The target is a PadR-like family transcriptional regulator from an unclassified Pelosinus.

Target sequence: MIDYIILGFLLDKEMTGYDIKQKINVSTANFYDASFGSIYPALKRLEAQKLIVSKKSIKKGKFKNIYHILNLGRQTFLDWVKEPLVLHQSRNEYLLKIFFYRHLSKEEVVSRITQFIKLLSEYKENLVKIEPLVASQADFFQMSTLRYGLDNYQFLIDWFQKYLIIIDQEYSKTE

Starting minibinder: SNPAGNDPYVQAALGIAMNGDEEEAVRTLKQIAEILGVDLEKEAAEAEPDEDGDDDEDSRITPGFAHFLEKARQ

Co-folded model of the target and the binder:
């Protein structure tokens, strides 16, 4: 939820709507196709809920709103962070497709799984290169989330590489 | 294409990069964009002036974070 992300950024420092927009957009790799829209509806909602306040300022001859988190906003964010971790039932589309792979030829199955291993390897390689660029700026918990991502990609790569062997063995049983 | 654009761990790293001062954050962002194969010149050329209405003198960034949050909520 974007509201909690905005509150999280404002916990450390007051900032302009441009600063908030920039932090959010940088965190999403700046794709033209992944449009969220303006953050300003969320900022207006948070103000209406008395979670933040804006103050107009004139800097360099231009009007700017500087947003400040209020005590209720701070408490709202902290209450959300304190909630127990939950396991969401998100669907792994790749497992759903594999569930129906009896409808494919062996060559089609092997091709798609090999391609998926390549995709996983690309994601891992990017993250391996990115992690050191931010390491000096990260606290322990932030680094833990990146380490989790690296280990998760490695586990998936290893699992699917073994799966190709199992698939070859399975098809060999019938002829 | 940029397969890491929807990567939640890359998005977390970008958020961490914004903890630095402005010059450090910009340098780190450029390095990450290069790794991801993002064409910053094309992104800048396609950027529109900010049209948000109240403090929008410097808008060149489109948000994709909502898409990532939607996946995380599932």
């Amino acid at each position: 939820m974007i509201d909690y992300i905005i509150l999280g950024f404002l916990l450390d420092k007051e900032m302009t709507g441009y600063d908030i927009k920039q932090k959010i957009n940088v965190s999403t790799a700046n794709f033209y196709d992944a449009s969220f829209g303006s953050i300003y509806p969320a900022l207006k909602r948070l103000e209406a809920q008395k979670l933040i306040v804006s103050k107009k300022s004139i800097k360099k001859g231009k009007f700017k709103n500087i947003y400040h988190i209020l005590n209720l906003g701070r408490q709202t964010f902290l209450d959300w962070v304190k909630e127990p971790l939950v396991l969401h039932q998100s669907r792994n589309e790749y497992l759903l497709k594999i569930f129906f792979y009896r409808h494919l030829s062996k060559e089609e199955v092997v091709s798609r799984i090999t391609q998926f291993i390549k995709l996983l390897s690309e994601y891992k390689e990017n993250l391996v290169k990115i992690e050191p660029l931010v390491a000096s700026q990260a606290d322990f918990f932030q680094m833990s989330t990146l380490r989790y991502g690296l280990d998760n990609y490695q586990f998936l790569i290893d699992w699917f590489q073994k799966y190709l062997i199992i698939i070859d063995q399975e098809y060999s049983k019938t002829e | 294409s940029n397969p890491a654009g929807n990567d939640p761990y890359v998005q977390a790293a970008l958020g961490i990069a914004m903890n630095g001062d402005e010059e450090e954050a910009v340098r780190t962002l450029k390095q990450i964009a290069e790794i991801l194969g993002v064409d910053l010149e094309k992104e800048a050329a396609e950027a529109e002036p900010d049209e948000d209405g109240d403090d929008d003198e410097d808008s060149r960034i489109t948000p994709g974070f909502a898409h990532f949050l939607e996946k995380a909520r599932q």

All structures and outcomes here are computational predictions, not experimental measurements.

The first variant paired Q31W with F65D and was predicted to diminish binding. The binder's Q31 had rested against the target's L133, while F65 had no consistent partner on the target. No reliable pose emerged for the variant, so its contacts could not be read. Tryptophan may have been too bulky beside L133, or aspartate may have unsettled the binder's fourth helix.

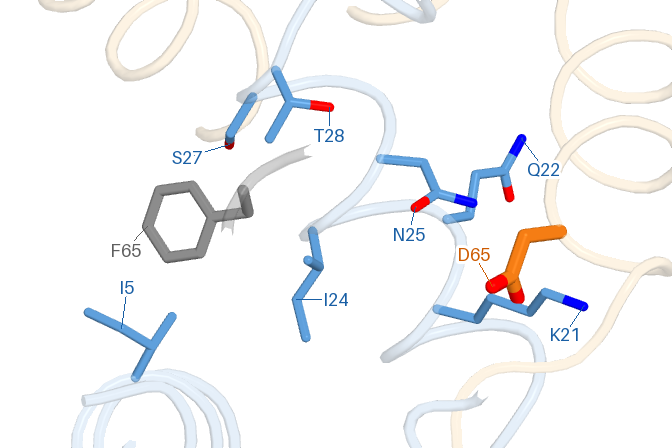
F65D laid onto the earlier design's pose, with the old side chain in gray, the new one in orange and target residues including Q22, N25 and T28 in blue. In every panel, a dashed line is a polar contact in that particular model; the discussion ignores those that don't recur across predictions.

A12M, T28I, G53A and E70R together boosted predicted binding, making this the running best. The binder's A12 had only grazed the target's T145 and L146, whereas the longer methionine settled against T145 and N30. I28 touched the target's L133 more lightly than threonine had, and positions 53 and 70 made no lasting contact. The pose shifted, and the binder's N19 gained a hydrogen bond to the target's Q142. Methionine filling spare room is a plausible explanation, though its effect was not isolated.

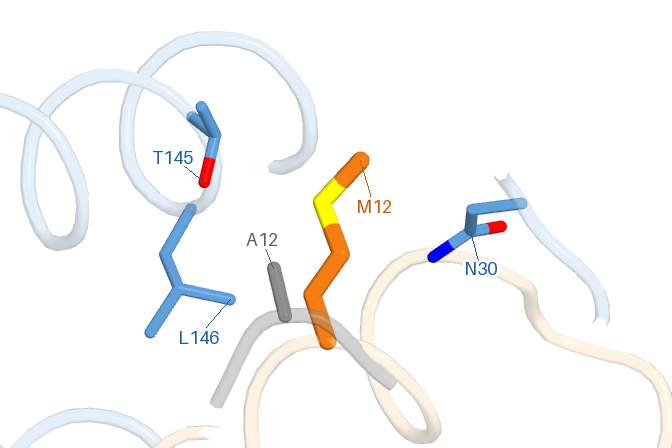
A12M with the target's N30, T145 and L146.

Combining Q31W with I35S was predicted to diminish binding. The binder's I35 had lain against the target's N126, K129 and I130, a surface that small, polar serine would cover poorly. Again there was no dependable pose. Q31W was common to both such cases, which made it suspect, but it was never tried alone.

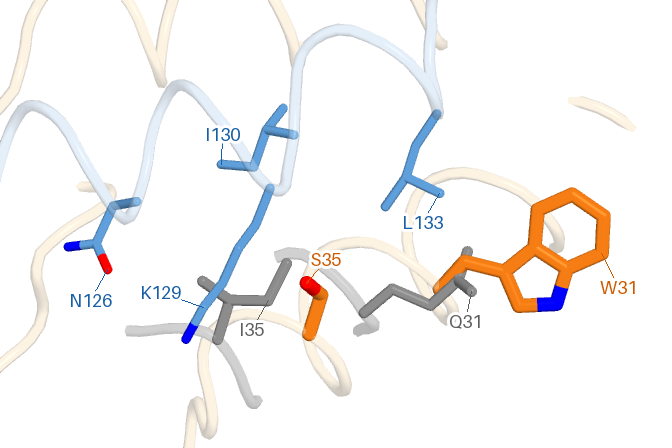
I35S and Q31W with the target's N126, K129, I130 and L133.

With D7N, V10I, L36V and R70Y, predicted binding fell. The binder's N7 kept aspartate's hydrogen bond to the target's Y153 and added one to the backbone of Y123, while the binder's P3 lost its backbone bond to that tyrosine. I10 still met the target's I130, V36 still met its N126, and Y70 found no regular partner. Such similar contacts left the decline largely unexplained.

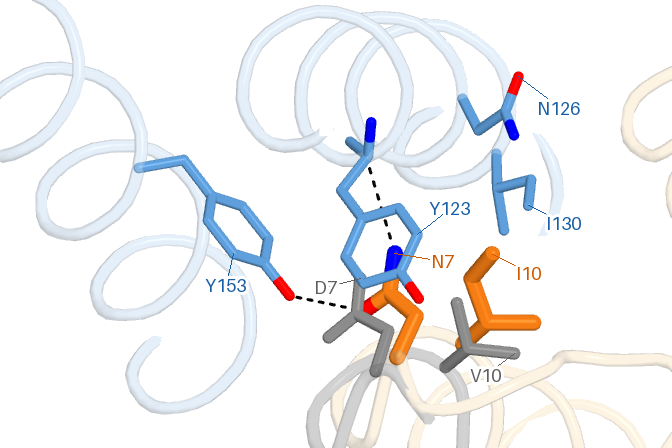
D7N and V10I with the target's Y123, N126, I130 and Y153.

The pair I35V and P63M was predicted to boost binding greatly and became the running best. Valine kept contact with the target's K129 and I130 but let go of N126, and M63 just brushed its Y18 and Q22. The pose moved, bringing hydrogen bonds from the binder's Q11 to the target's N30 backbone and from the binder's E24 to the target's Q137. A smaller nonpolar side chain may have allowed better seating, or removing proline may have steadied the fourth helix.

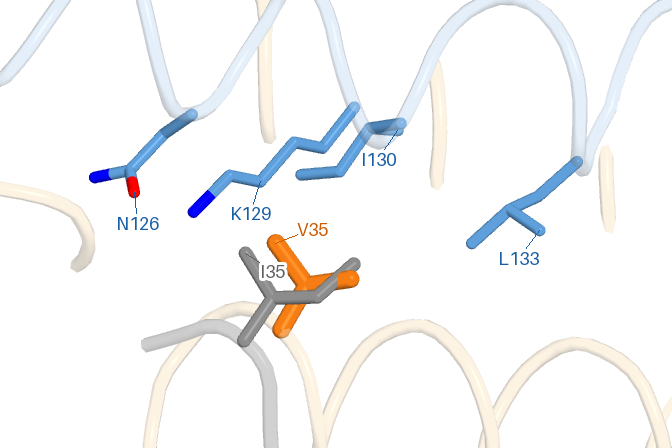
I35V with the target's N126, K129, I130 and L133.

Introducing L14A and M18A diminished predicted binding. Both original side chains had leaned on the target's V26, with M18 also against its K23. A14 scarcely reached V26, and A18 retained only the backbone hydrogen bond to K23. The binder's V10 also lost contact with the target's I130. The exposed valine on the target probably needed more hydrophobic cover than two methyl groups could supply.

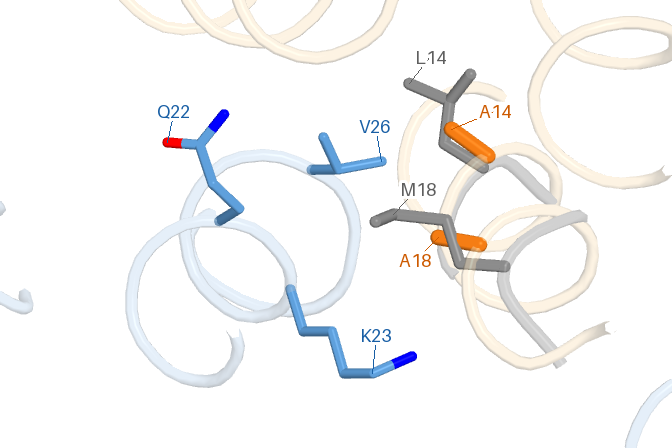
M18A and L14A with the target's Q22, K23 and V26.

A variant carrying D7I and D56E was predicted to diminish binding. The binder's D7 had sat against the target's Y123 and Y153, hydrogen bonding to the latter. Isoleucine, whose side chain cannot form that bond, left both tyrosines for the target's N30. E56 still touched the target's K60 but without aspartate's salt bridge. New bonds from the binder's G5 and N6 to Y123 apparently did not make up for these losses.

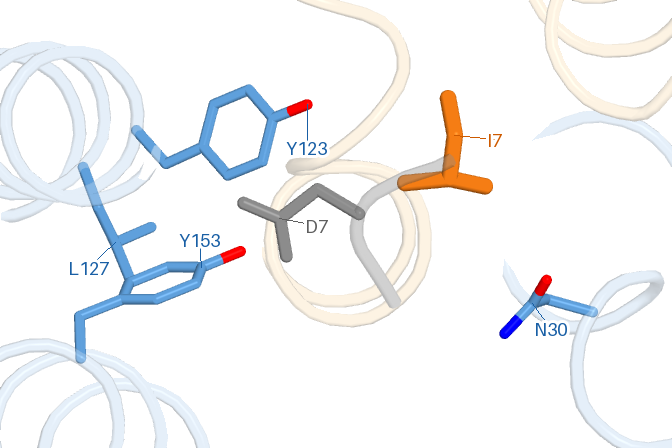
D7I with the target's N30, Y123, L127 and Y153.

Predicted binding dropped with G20R and D52V. The binder's R20 reached the target's Q137 and bonded to its backbone, but the binder's E24 lost its own bond to that residue. V52 stayed against the target's Y18 while giving up aspartate's hydrogen bond to Y40. Either loss could have mattered, since valine offers no acceptor to a tyrosine hydroxyl and arginine may merely have displaced another partner.

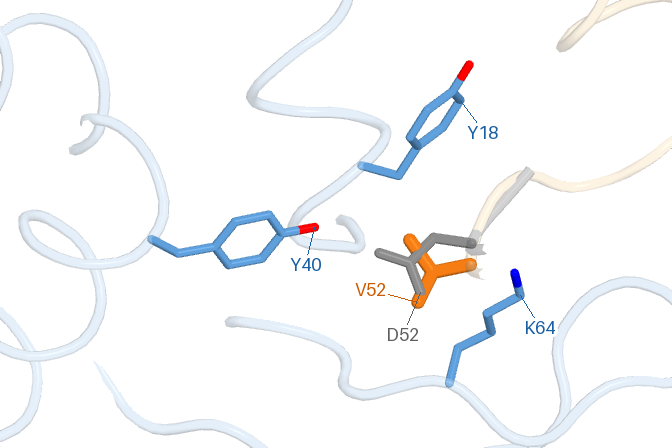
D52V with the target's Y18, Y40 and K64.

A4E, D7P, A53N and M63Q were together predicted to diminish binding sharply. Proline at binder position 7 kept contact with the target's Y123 but lost Y153, hydrogen bond included, and the binder's P3 came away from Y123. N53 gave up the contact alanine had by then made with the target's Y18, while positions 4 and 63 remained peripheral. A weaker hold on the target's tyrosines was a likely contributor.

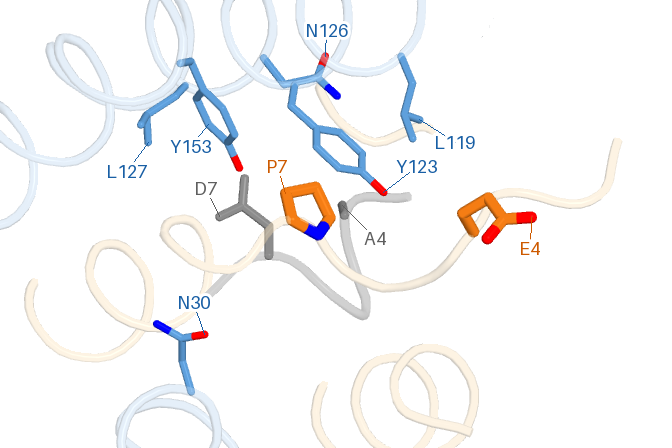
D7P and A4E with nearby target residues including Y123 and Y153.

The combination of D7N, L14I, I16V and I28A caused a large fall in predicted binding. The binder's N7 bonded as it had earlier, and I14 still met the target's V26. V16 lost the target's L146, A28 only skimmed its L133 and Q137, and the binder's E24 no longer bonded to Q137. Thinner packing may have contributed, but four simultaneous replacements left the cause open.

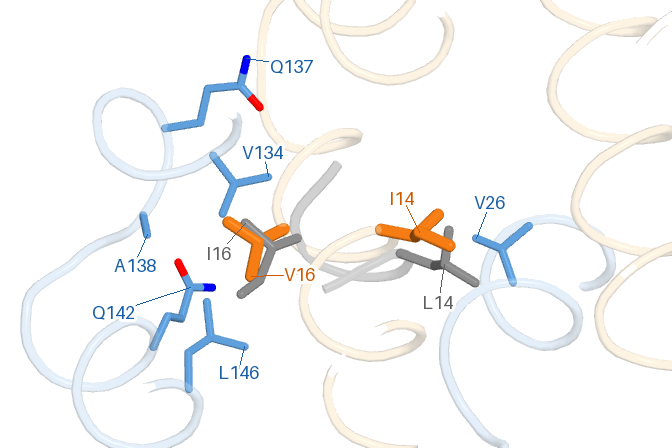
I16V and L14I with the target's V26, V134, Q137, A138, Q142 and L146.

I16R with D54E was predicted to diminish binding substantially. The binder's I16 had occupied a largely nonpolar patch formed by the target's V134, Q137, A138, Q142 and L146. Arginine hydrogen bonded to T145 and the Q142 backbone but lost Q137 and L146, and the binder's A13 left V134. E54 traded a salt bridge with the target's K64 for bridges with K59 and K60. Accommodating a long, charged side chain in that patch probably cost more than the new bonds returned.

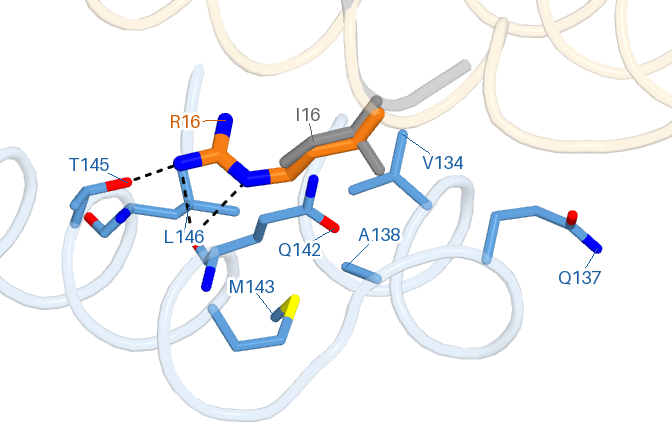
I16R with target residues including V134, Q142, T145 and L146.

Pairing I28F with D52V lowered predicted binding. F28 lay against the target's Q137, as isoleucine had, so the ring gained no new partner, and the binder's Q31 lost the target's L133. V52 again lacked the bond to the target's Y40 and now hardly touched Y18. A second decline involving D52V suggested that the aspartate was useful, though neither variant isolated it.

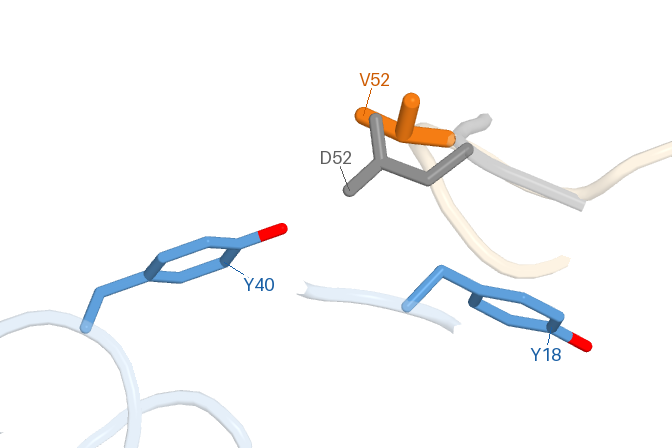
D52V with the target's Y18 and Y40.

I16A and D58L were predicted to boost binding, and the variant took over as the running best. Alanine kept only the target's A138 and Q142, and position 58 had no stable target contact before or after. Elsewhere, the binder's N19 came against the target's Q137, its I32 met L133, and its Q11 gained a bond to N30, although P3, M18 and E24 each lost a hydrogen bond. Alanine may have let its neighbors settle closer, but the variant with valine there had fared poorly, and L58 may instead have helped the binder's own helix.

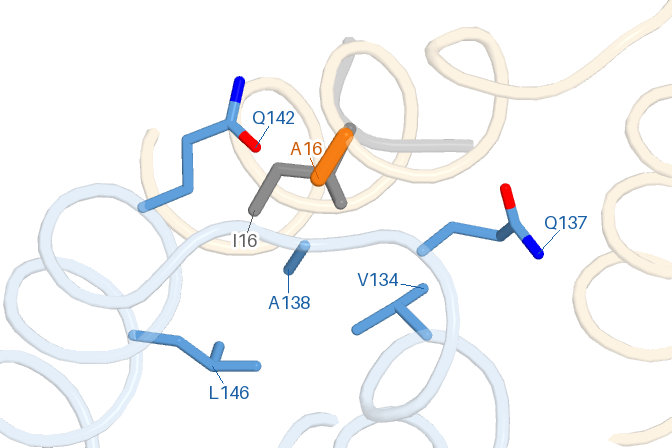
I16A with the target's V134, Q137, A138, Q142 and L146.

Predicted binding declined with A16I and I28E. Isoleucine recovered its former contacts at binder position 16, but the binder's N19 lost its hydrogen bonds to the target's Q137 and Q142. E28 made only glancing contact where I28 had rested on the target's L133 and Q137. Because a carboxylate suits a leucine surface poorly, this result could not establish that alanine was the better choice at position 16.

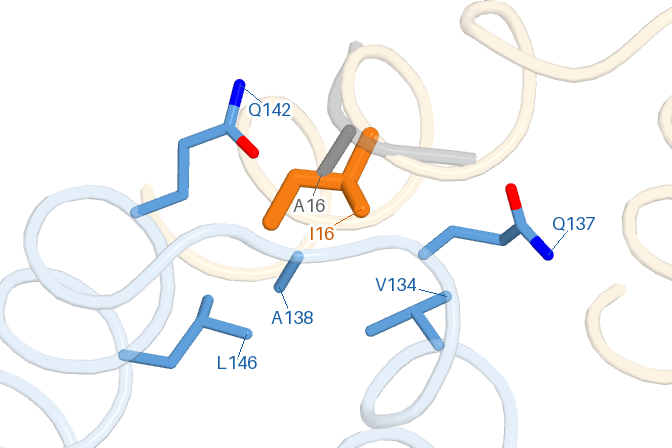
A16I with the target's V134, Q137, A138, Q142 and L146.

E22D with L36D was predicted to diminish binding severely. The binder's E22 had no regular target contact, whereas L36 had packed against the target's N126 and I130. The variant yielded no trustworthy pose. Placing a charge against I130 was the likelier problem, although aspartate is also a poor helix former and both replacements fell in the binder's second helix.

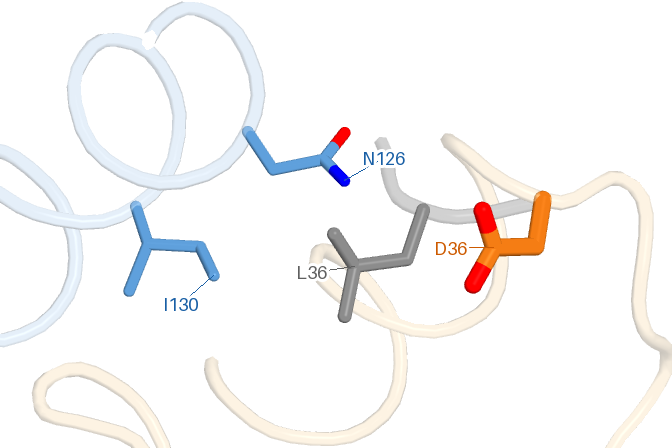
L36D laid onto the earlier design's pose, with the target's N126 and I130.

The best design overall was the variant that introduced I16A and D58L, which also carried A12M, T28I, I35V, G53A, P63M and E70R. Its interface was modelled with confidence, and its predicted binding was far better than that of the starting design.

Final sequence: SNPAGNDPYVQMALGAAMNGDEEEAVRILKQIAEVLGVDLEKEAAEAEPDEDADDDELSRITMGFAHFLRKARQ

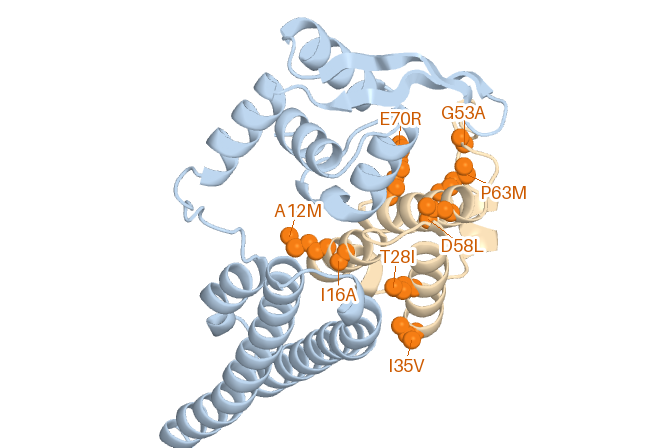
The final complex, with the target in pale blue, the binder in pale orange and side chains that differ from the start as orange spheres.

Against this target, the predictions favor moderately sized nonpolar side chains on the binder's first two helices. Binder residues V10, I28, I32, V35 and L36 covered the target's I130 and L133, while L14 and M18 covered its V26. The binder's Y9, never replaced, lay against the target's L127, Y148, G149 and Y153, and M12 ended up against its F31. Alanine sufficed at binder position 16.

Around that packing, the predictions favor specific polar partners: the binder's D7 for the target's Y153, Q11 for A29 and N30, N19 for Q137 and Q142, and D52 for Y40. Aspartates at binder positions 50, 54 and 56 complemented the target's K21, K59, K60 and K64.

The predictions argue against charges at binder positions 16, 28 and 36, aromatic bulk at 28 and 31, serine at 35, alanines at both 14 and 18, and replacing D7 or D52. Since every variant combined several replacements, these preferences remain inferences.